Side-chain swaps in a minibinder designed against a Pseudomonadota DNA-binding protein

The target is a DNA-binding protein from Pseudomonadota, possibly a single domain of it.

Target sequence: MKTVLFEVASLEKVMERTKAALRAGKPDKYAHVSFDSAAHMARIMTPLRWGIVEAMTGAGPLGVRELARRLGRDVSAVHADCAALVTSGVIDRTPEGKYLFPFDHVKVQFDLHARAA

Starting binder sequence: MNVYELIKRSGFTMRVELKNIIENGPDDDEGPREVVRKIIEVFRNIDEDTDLEKLEEKLRELIKELEKYTEKDFKLLKELLEEFLEAIIKSRR

In silico complex, binder last:
């Protein structure tokens, strides 16, 4: 089972965690998709784009027409959303022109903290 | 320990953050964007068939390219690539 964790973490925090994993010689339990803020995550992951990611989870590579068929959505609209997700780095595009989300389980977990007084 | 999995997973984690750097940079500053794009591509293509010696060579080239840039984020990225390089060297010994 390939799990990815969608999270909120600063670039500095992500880099420090990555350095620690490299020094320990042990990969993290999950792959991560890290957004620098909850607002960043919400800007990239719209409700319709969550629908795309849900449909792609565990599905292997999908062409845009097949993905649109599974979603019951307009092909042009799905293509635009997939292009945005590729640009942001959430999903990949294969050399054959299909879209790929290489995970079969998605966790979303992050905390919001009060500002320091 | 599977060094390919370590490198692949660690590189994947940063991908959204790195692309955010590319999108938010000045439109007319292609140098830093090109280096970040090269980094993303290197980590996108890692699998068990990857020639680790060639990967070391590519990382050294990218580390050298990053020396041109003094901004905090690029210094951190250089340090991170140095950690990737060290991990690969360690795995071959």
């Amino acid at each position: 089972m390939k799990t990815v964790l969608f999270e909120v973490a600063s670039l500095e925090k992500v880099m420090e965690r990555t350095k620690a994993a490299l020094r320990a010689g042990k990969p993290d339990k999950y792959a991560h998709v890290s957004f620098d803020s909850a607002a960043h995550m919400a800007r990239i992951m719209t409700p319709l784009r969550w629908g795309i990611v849900e449909a792609m989870t565990g599905a292997g590579p999908l062409g845009v027409r097949e993905l649109a068929r599974r979603l019951g959505r307009d092909v042009s609209a799905v293509h635009a959303d997939c292009a945005a997700l590729v640009t942001s780095g959430v999903i990949d595009r294969t050399p054959e022109g299909k879209y790929l989300f290489p995970f079969d389980h998605v966790k979303v977990q992050f905390d919001l903290h009060a500002r320091a007084a | 320990m599977n060094v390919y999995e370590l490198i692949k997973r660690s590189g994947f984690t940063m991908r959204v953050e790195l692309k955010n750097i590319i999108e938010n940079g000045p439109d007319d500053d292609e140098g830093p964007r090109e280096v970040v794009r090269k980094i993303i591509e290197v980590f996108r293509n890692i699998d068990e068939d990857t020639d680790l010696e060639k990967l070391e060579e590519k990382l050294r080239e990218l580390i050298k390219e990053l020396e041109k840039y003094t901004e905090k984020d690029f210094k951190l990225l250089k340090e991170l690539l140095e950690e990737f390089l060290e991990a690969i060297i360690k795995s071959r010994r």

All structures and effects described here come from computational prediction, with nothing measured in the lab.

The first variant, p.Glu17Asp/p.Phe84Leu, is predicted to be damaging, and the starting design remains the parent. In binder helix 1, Glu17 lies against target Leu11 and Ser34, whereas the shorter Asp loses both and still faces the like charge of target Asp36. In helix 4, Leu84 keeps target Leu22 but gives up Thr18. The binder also shifts, separating its Phe12 from target Val33 and Phe103. Either swap could be responsible.

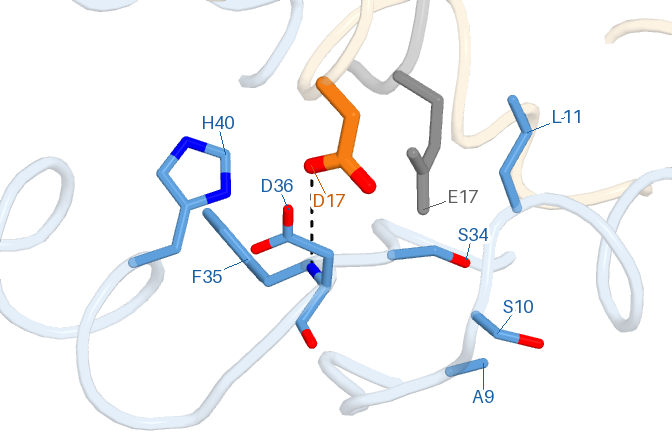
The p.Glu17Asp site near target Leu11, Ser34 and Asp36, with the old side chain gray, the new one orange and target residues blue. The close-ups each come from a single predicted structure, whose polar contacts are dashed; the description keeps to bonds found in a majority of the models.

Variant p.Glu5Asp/p.Arg9Gln, in helix 1, is predicted to be tolerated, and the parent is kept. Binder Glu5 only grazes target Pro27, so shortening it removes little. Binder Arg9 hydrogen-bonds to the backbone of target loop residues Asp28 and Lys29, and Gln preserves the Asp28 bond. A positive charge therefore seems dispensable here.

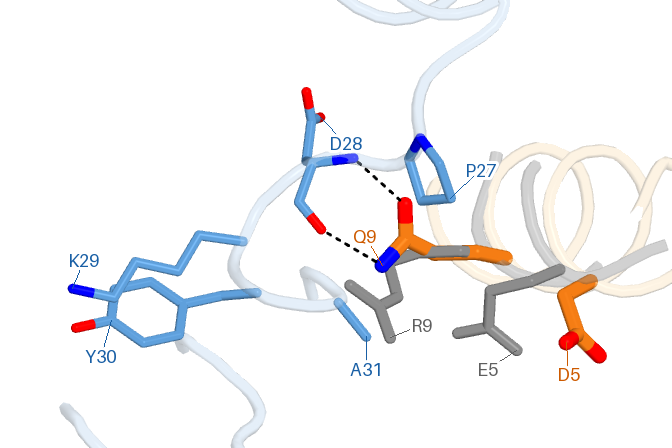
The p.Glu5Asp/p.Arg9Gln swaps beside target Pro27 to Ala31.

Variant p.Val16Pro gives a large predicted loss and is discarded. In the parent, Val16 of helix 1 nestles among target Val33, Phe35, Gly89 and Val90. With Pro, the binder cannot be placed reliably. Proline lacks the amide hydrogen needed for helical bonding and probably distorts the helix at a central contact.

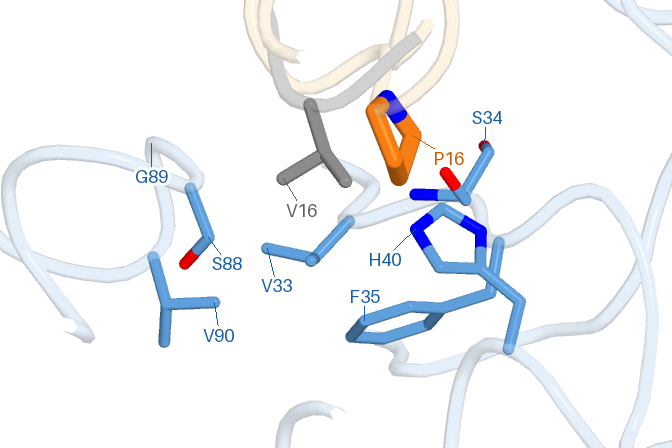
The p.Val16Pro variant laid onto the parent's pose, near target Val33, Phe35, Gly89 and Val90.

For p.Thr13Phe/p.Glu23His, predicted binding is weaker, so the parent stands. In helix 1, Thr13 rests on target His32 and Glu23 brushes target Thr87, but neither replacement finds a lasting partner. Binder Arg15 also loses its hydrogen bond to the target Gly89 backbone. The bulky ring may fit poorly beside the target strand, although its effect is not isolated.

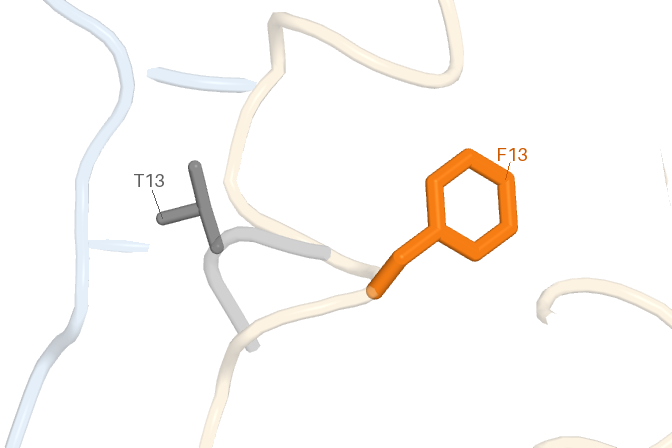
The p.Thr13Phe site with the old binder laid onto the new pose, where no target residue is close enough to be drawn.

Variant p.Val16Leu/p.Glu83Lys is expected to reduce affinity and is not retained. Binder Leu16 touches target Val33 and Ser34 but loses Phe35, Gly89 and Val90, suggesting that this site prefers the compact shape of Val. In helix 4, Lys83 replaces a salt bridge to target Arg23 with a pairing of like charges. Both changes could contribute.

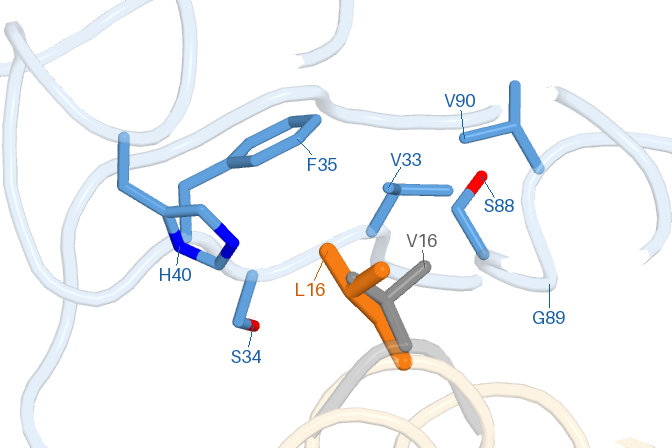
The p.Val16Leu swap among target Val33, Ser34, Phe35, Gly89 and Val90.

Variant p.Arg9His/p.Glu79Asp leaves predicted binding about the same, and the parent is unchanged. Binder His9 hydrogen-bonds to the backbone of target Asp28 and Tyr30, again suggesting that several polar side chains can serve this loop. In helix 4, the shorter Asp79 gives up the salt bridge to target Lys19 at no evident net cost.

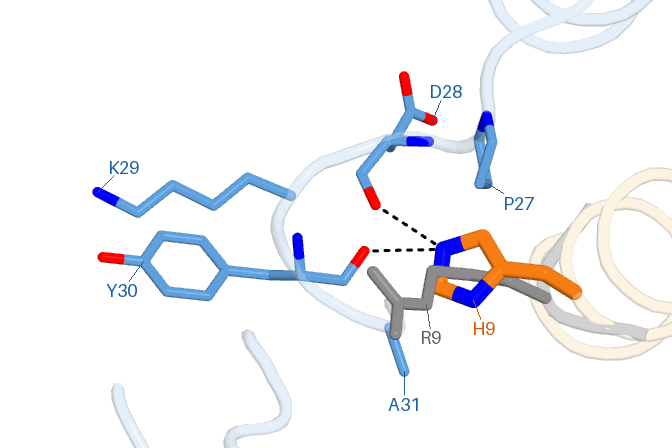
The p.Arg9His swap beside target Pro27 to Ala31.

Variant p.Thr13Glu is predicted to be advantageous and becomes the parent. Where binder Thr13 meets only target His32, Glu also reaches Val14 and forms a salt bridge with target Arg17. Binder Ser10 and Met14 gain contacts with target Thr18 and Leu11, respectively. These additions apparently outweigh the proximity of the new carboxylate to target Glu7 and Asp28.

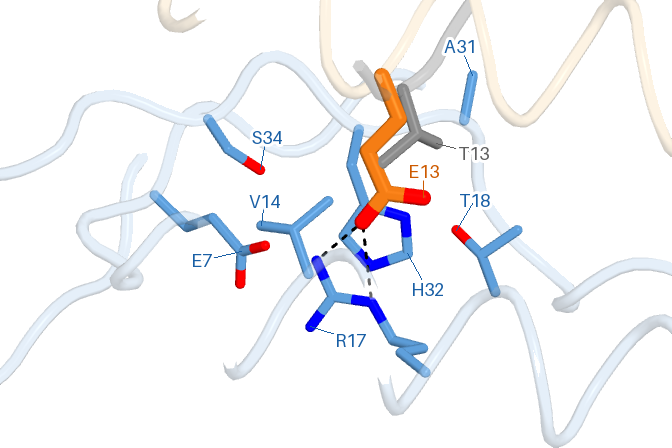
The p.Thr13Glu swap near target Glu7, Val14, Arg17 and His32.

Variant p.Val16Pro, now on the Glu13 parent, is predicted to destabilize the complex severely and is dropped. Binder Val16 contacts target Phe35, Gly89 and Val90, while Pro again yields no trustworthy binding arrangement. The gain at position 13 does not make up for what is probably a disrupted helix.

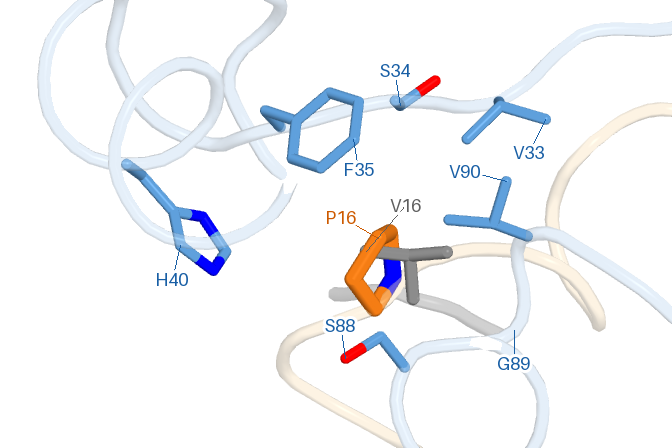
The p.Val16Pro site near target Phe35, Gly89 and Val90.

Variant p.Tyr4Asn is neutral in the prediction and is not adopted. Neither side chain at this early position in helix 1 holds a contact with the target, which probably explains the indifference.

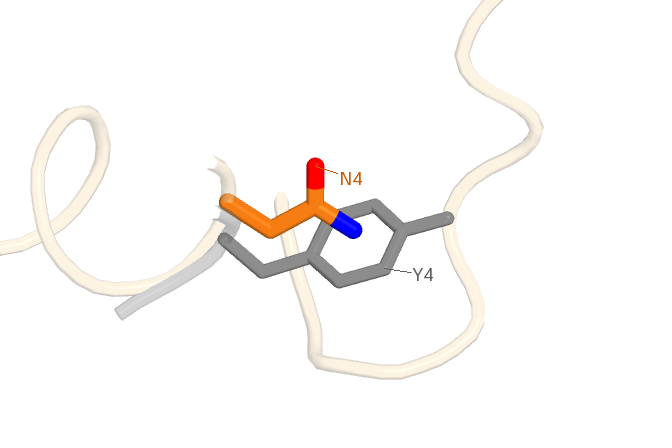
The p.Tyr4Asn swap, with no target residue near enough to be drawn.

Variant p.Ser10Leu/p.Glu17Gln brings a predicted gain and is carried forward. In helix 1, Ser10 reaches only target Thr18, whereas Leu also covers Ala21 and Leu22, a nonpolar helical surface suited to it. Binder Gln17 removes a negative charge beside target Asp36, and exchanges hydrogen bonds to the backbone of target Leu11 and Asp36 for one to Ala9. Binder Glu13 loses its salt bridge to target Arg17 but now hydrogen-bonds to both the backbone and side chain of target His32. The credit cannot be divided between the swaps.

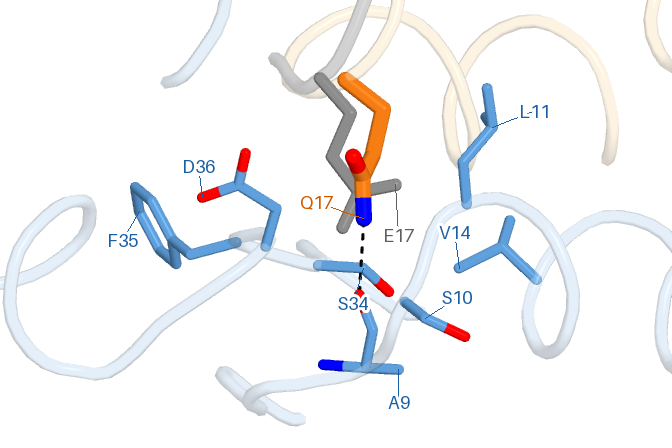
The p.Glu17Gln swap near target Ala9, Leu11, Ser34 and Asp36.

With p.Leu10Val/p.Glu13Lys, predicted binding is weaker, and the parent is retained. The shorter binder Val10 keeps target Thr18 but no longer reaches Ala21 or Leu22. Binder Lys13 gains a salt bridge to target Asp28 and a backbone hydrogen bond to Ser34, yet loses the bonds to His32. The new polar contacts seem insufficient to offset these combined losses.

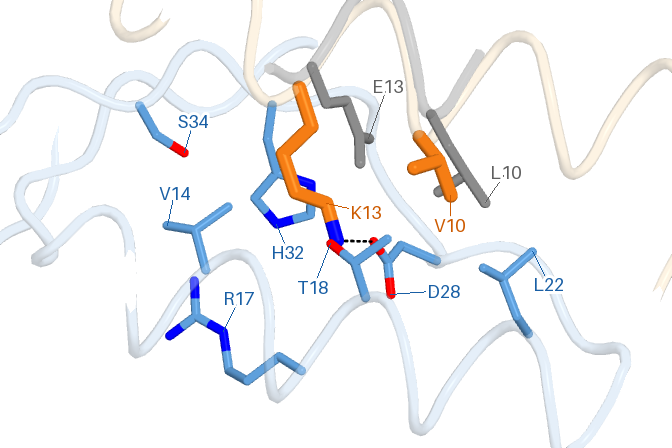
The p.Leu10Val/p.Glu13Lys swaps near target Thr18, Leu22, Asp28, His32 and Ser34.

Variant p.Met1Gln/p.Glu13Met is predicted to be highly damaging and is set aside. At the binder's N terminus, Gln loses the contact of Met1 with target Pro27. Binder Met13 still touches target His32 but lacks the hydrogen bonds made by Glu. Those bonds plausibly matter, although the contacts alone do not fully explain so large a drop.

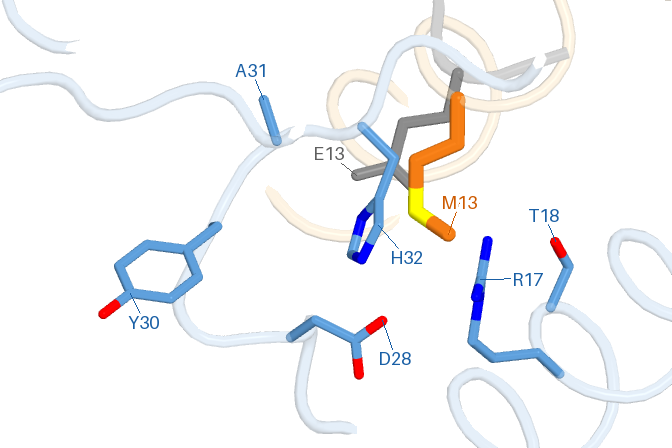
The p.Glu13Met swap near target Arg17, Ala31 and His32.

Variant p.Gln17Leu/p.Glu23Asp is expected to enhance affinity and becomes the parent. Binder Leu17 forgoes the hydrogen bond to target Ala9, keeps Leu11, Ser34 and Asp36, and adds the nonpolar Val14 and Phe35. Binder Lys19 loses its bonds to the backbone of target Val86 and Thr87, while binder Arg44 gains one to Val86. Since neither residue at binder position 23 engages the target steadily, better hydrophobic packing by Leu17 is the likelier cause.

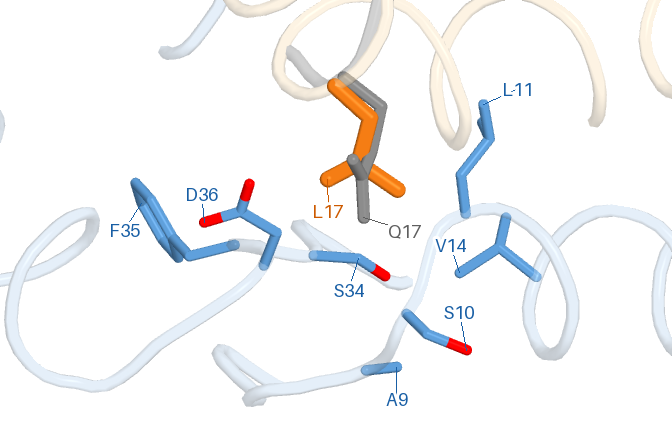
The p.Gln17Leu swap among target Leu11, Val14, Ser34, Phe35 and Asp36.

Variant p.Arg15His/p.Lys19Gln, in helix 1, is predicted to stabilize the complex and is kept as the parent. Binder Arg15 forms a salt bridge with target Asp92 and hydrogen-bonds to the Gly89 backbone. His instead bonds to the target Thr87 backbone and lies against Ser88 and Gly89. Binder Gln19 keeps the contacts of Lys with target Thr87 and Ser88, and binder Asn20 gains a hydrogen bond to target His40. Shorter, neutral side chains may sit better against this helix end, but neither swap is tested alone.

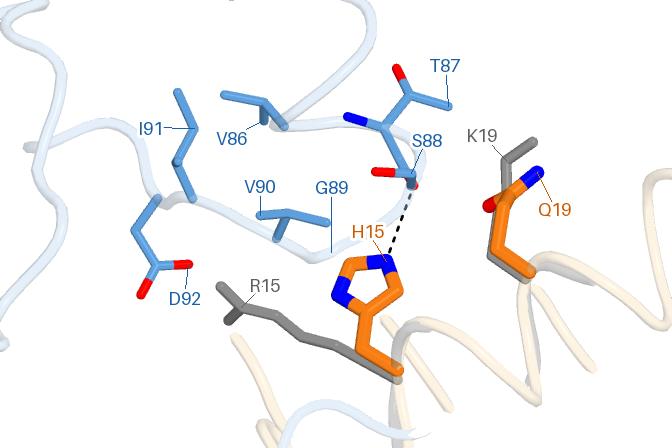
The p.Arg15His/p.Lys19Gln swaps beside target Val86 to Asp92.

Variant p.Leu77Met/p.Glu83Lys, in helix 4, is predicted to be tolerated, and the parent stays. Leu and Met at binder position 77 both merely skim target Met15. Binder Lys83 loses the salt bridge to target Arg23 but still touches target Lys19. That bridge thus appears dispensable, which points tentatively to Leu16 as the main problem in p.Val16Leu/p.Glu83Lys.

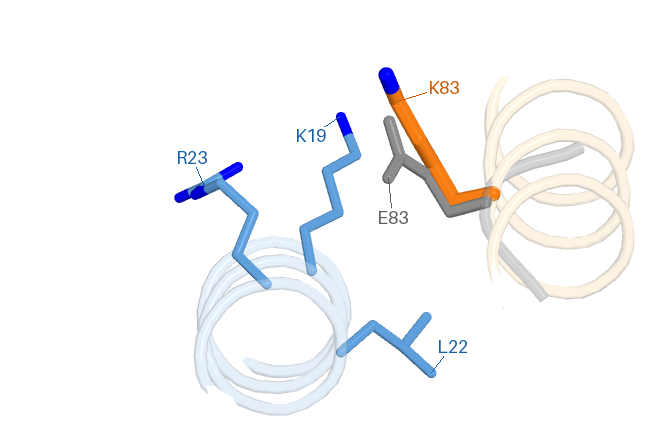
The p.Glu83Lys swap beside target Lys19, Leu22 and Arg23.

Variant p.Phe12Trp makes no appreciable predicted difference and is not taken forward. Both rings in helix 1 lie against target Val33 and Phe103, and Trp adds a hydrogen bond to target Asp92. The shared aromatic packing seems to count for more than the extra bond.

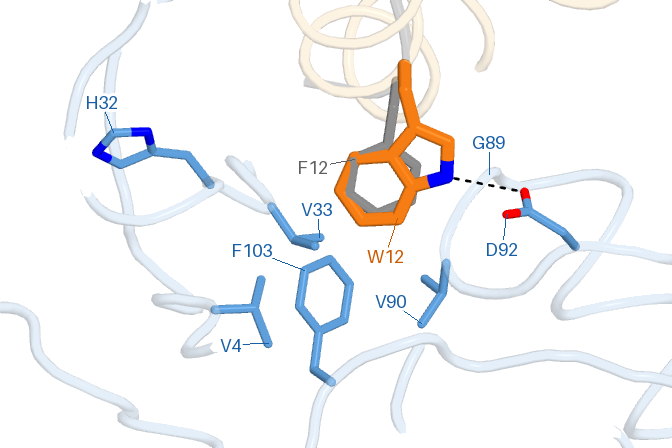
The p.Phe12Trp swap near target Val33, Asp92 and Phe103.

Variant p.Leu80Val is predicted to be advantageous and is adopted. In helix 4, Val keeps the contacts of Leu with target Met15 and Thr18 and adds Lys19. Binder Leu76 gains target Leu11, and binder Glu83 gains target Leu22. The smaller side chain may let the two helices settle closer together, even though binder Glu79 now approaches the like-charged target Glu16.

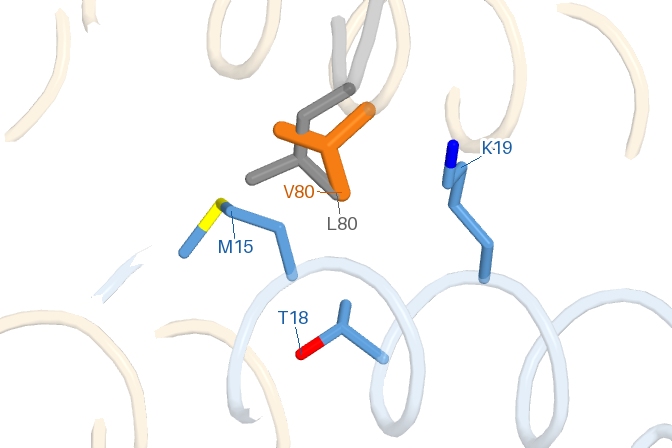
The p.Leu80Val swap against target Met15, Thr18 and Lys19.

The best design overall is p.Ser10Leu/p.Thr13Glu/p.Arg15His/p.Glu17Leu/p.Lys19Gln/p.Glu23Asp/p.Leu80Val. Its interface is modelled with confidence, and its predicted binding is far stronger than that of the starting design.

Final binder sequence: MNVYELIKRLGFEMHVLLQNIIDNGPDDDEGPREVVRKIIEVFRNIDEDTDLEKLEEKLRELIKELEKYTEKDFKLLKEVLEEFLEAIIKSRR

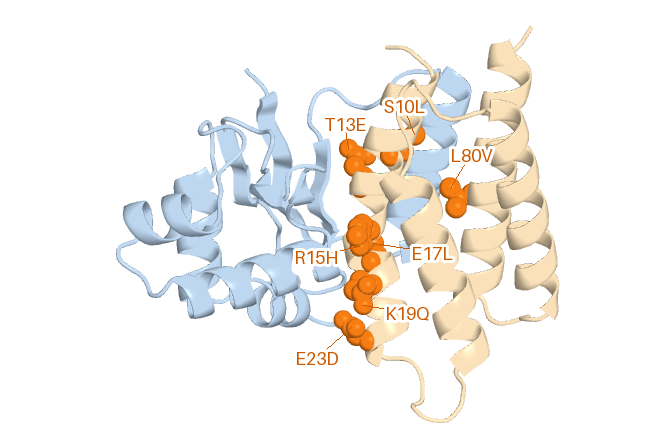
The final complex, with the target pale blue, the binder pale orange and side chains that differ from the start as orange spheres.

The predictions favor a binder whose helix 1 carries most of the interface through well-fitted nonpolar side chains. These are Leu10 against target Thr18, Ala21 and Leu22, an aromatic residue at 12 against target Val33 and Phe103, compact Val16 against target Phe35 and Gly89, and Leu17 against target Leu11, Val14 and Phe35. Among the binder's polar positions, they favor Glu13 bonding to target His32, a hydrogen-bonding residue at 9 for the target Asp28 loop, and the pair His15 and Gln19 near target Thr87. Helix 4 adds packing along the target helix from Leu11 to Leu22, with Val preferred to Leu at binder position 80, while the salt bridges from binder positions 79 and 83 appear optional.

The predictions argue most clearly against Pro at binder position 16. On the less certain evidence of paired swaps, they also disfavor Leu at 16, Val at 10, Asp at 17, Leu at 84, and Phe, Lys or Met at 13.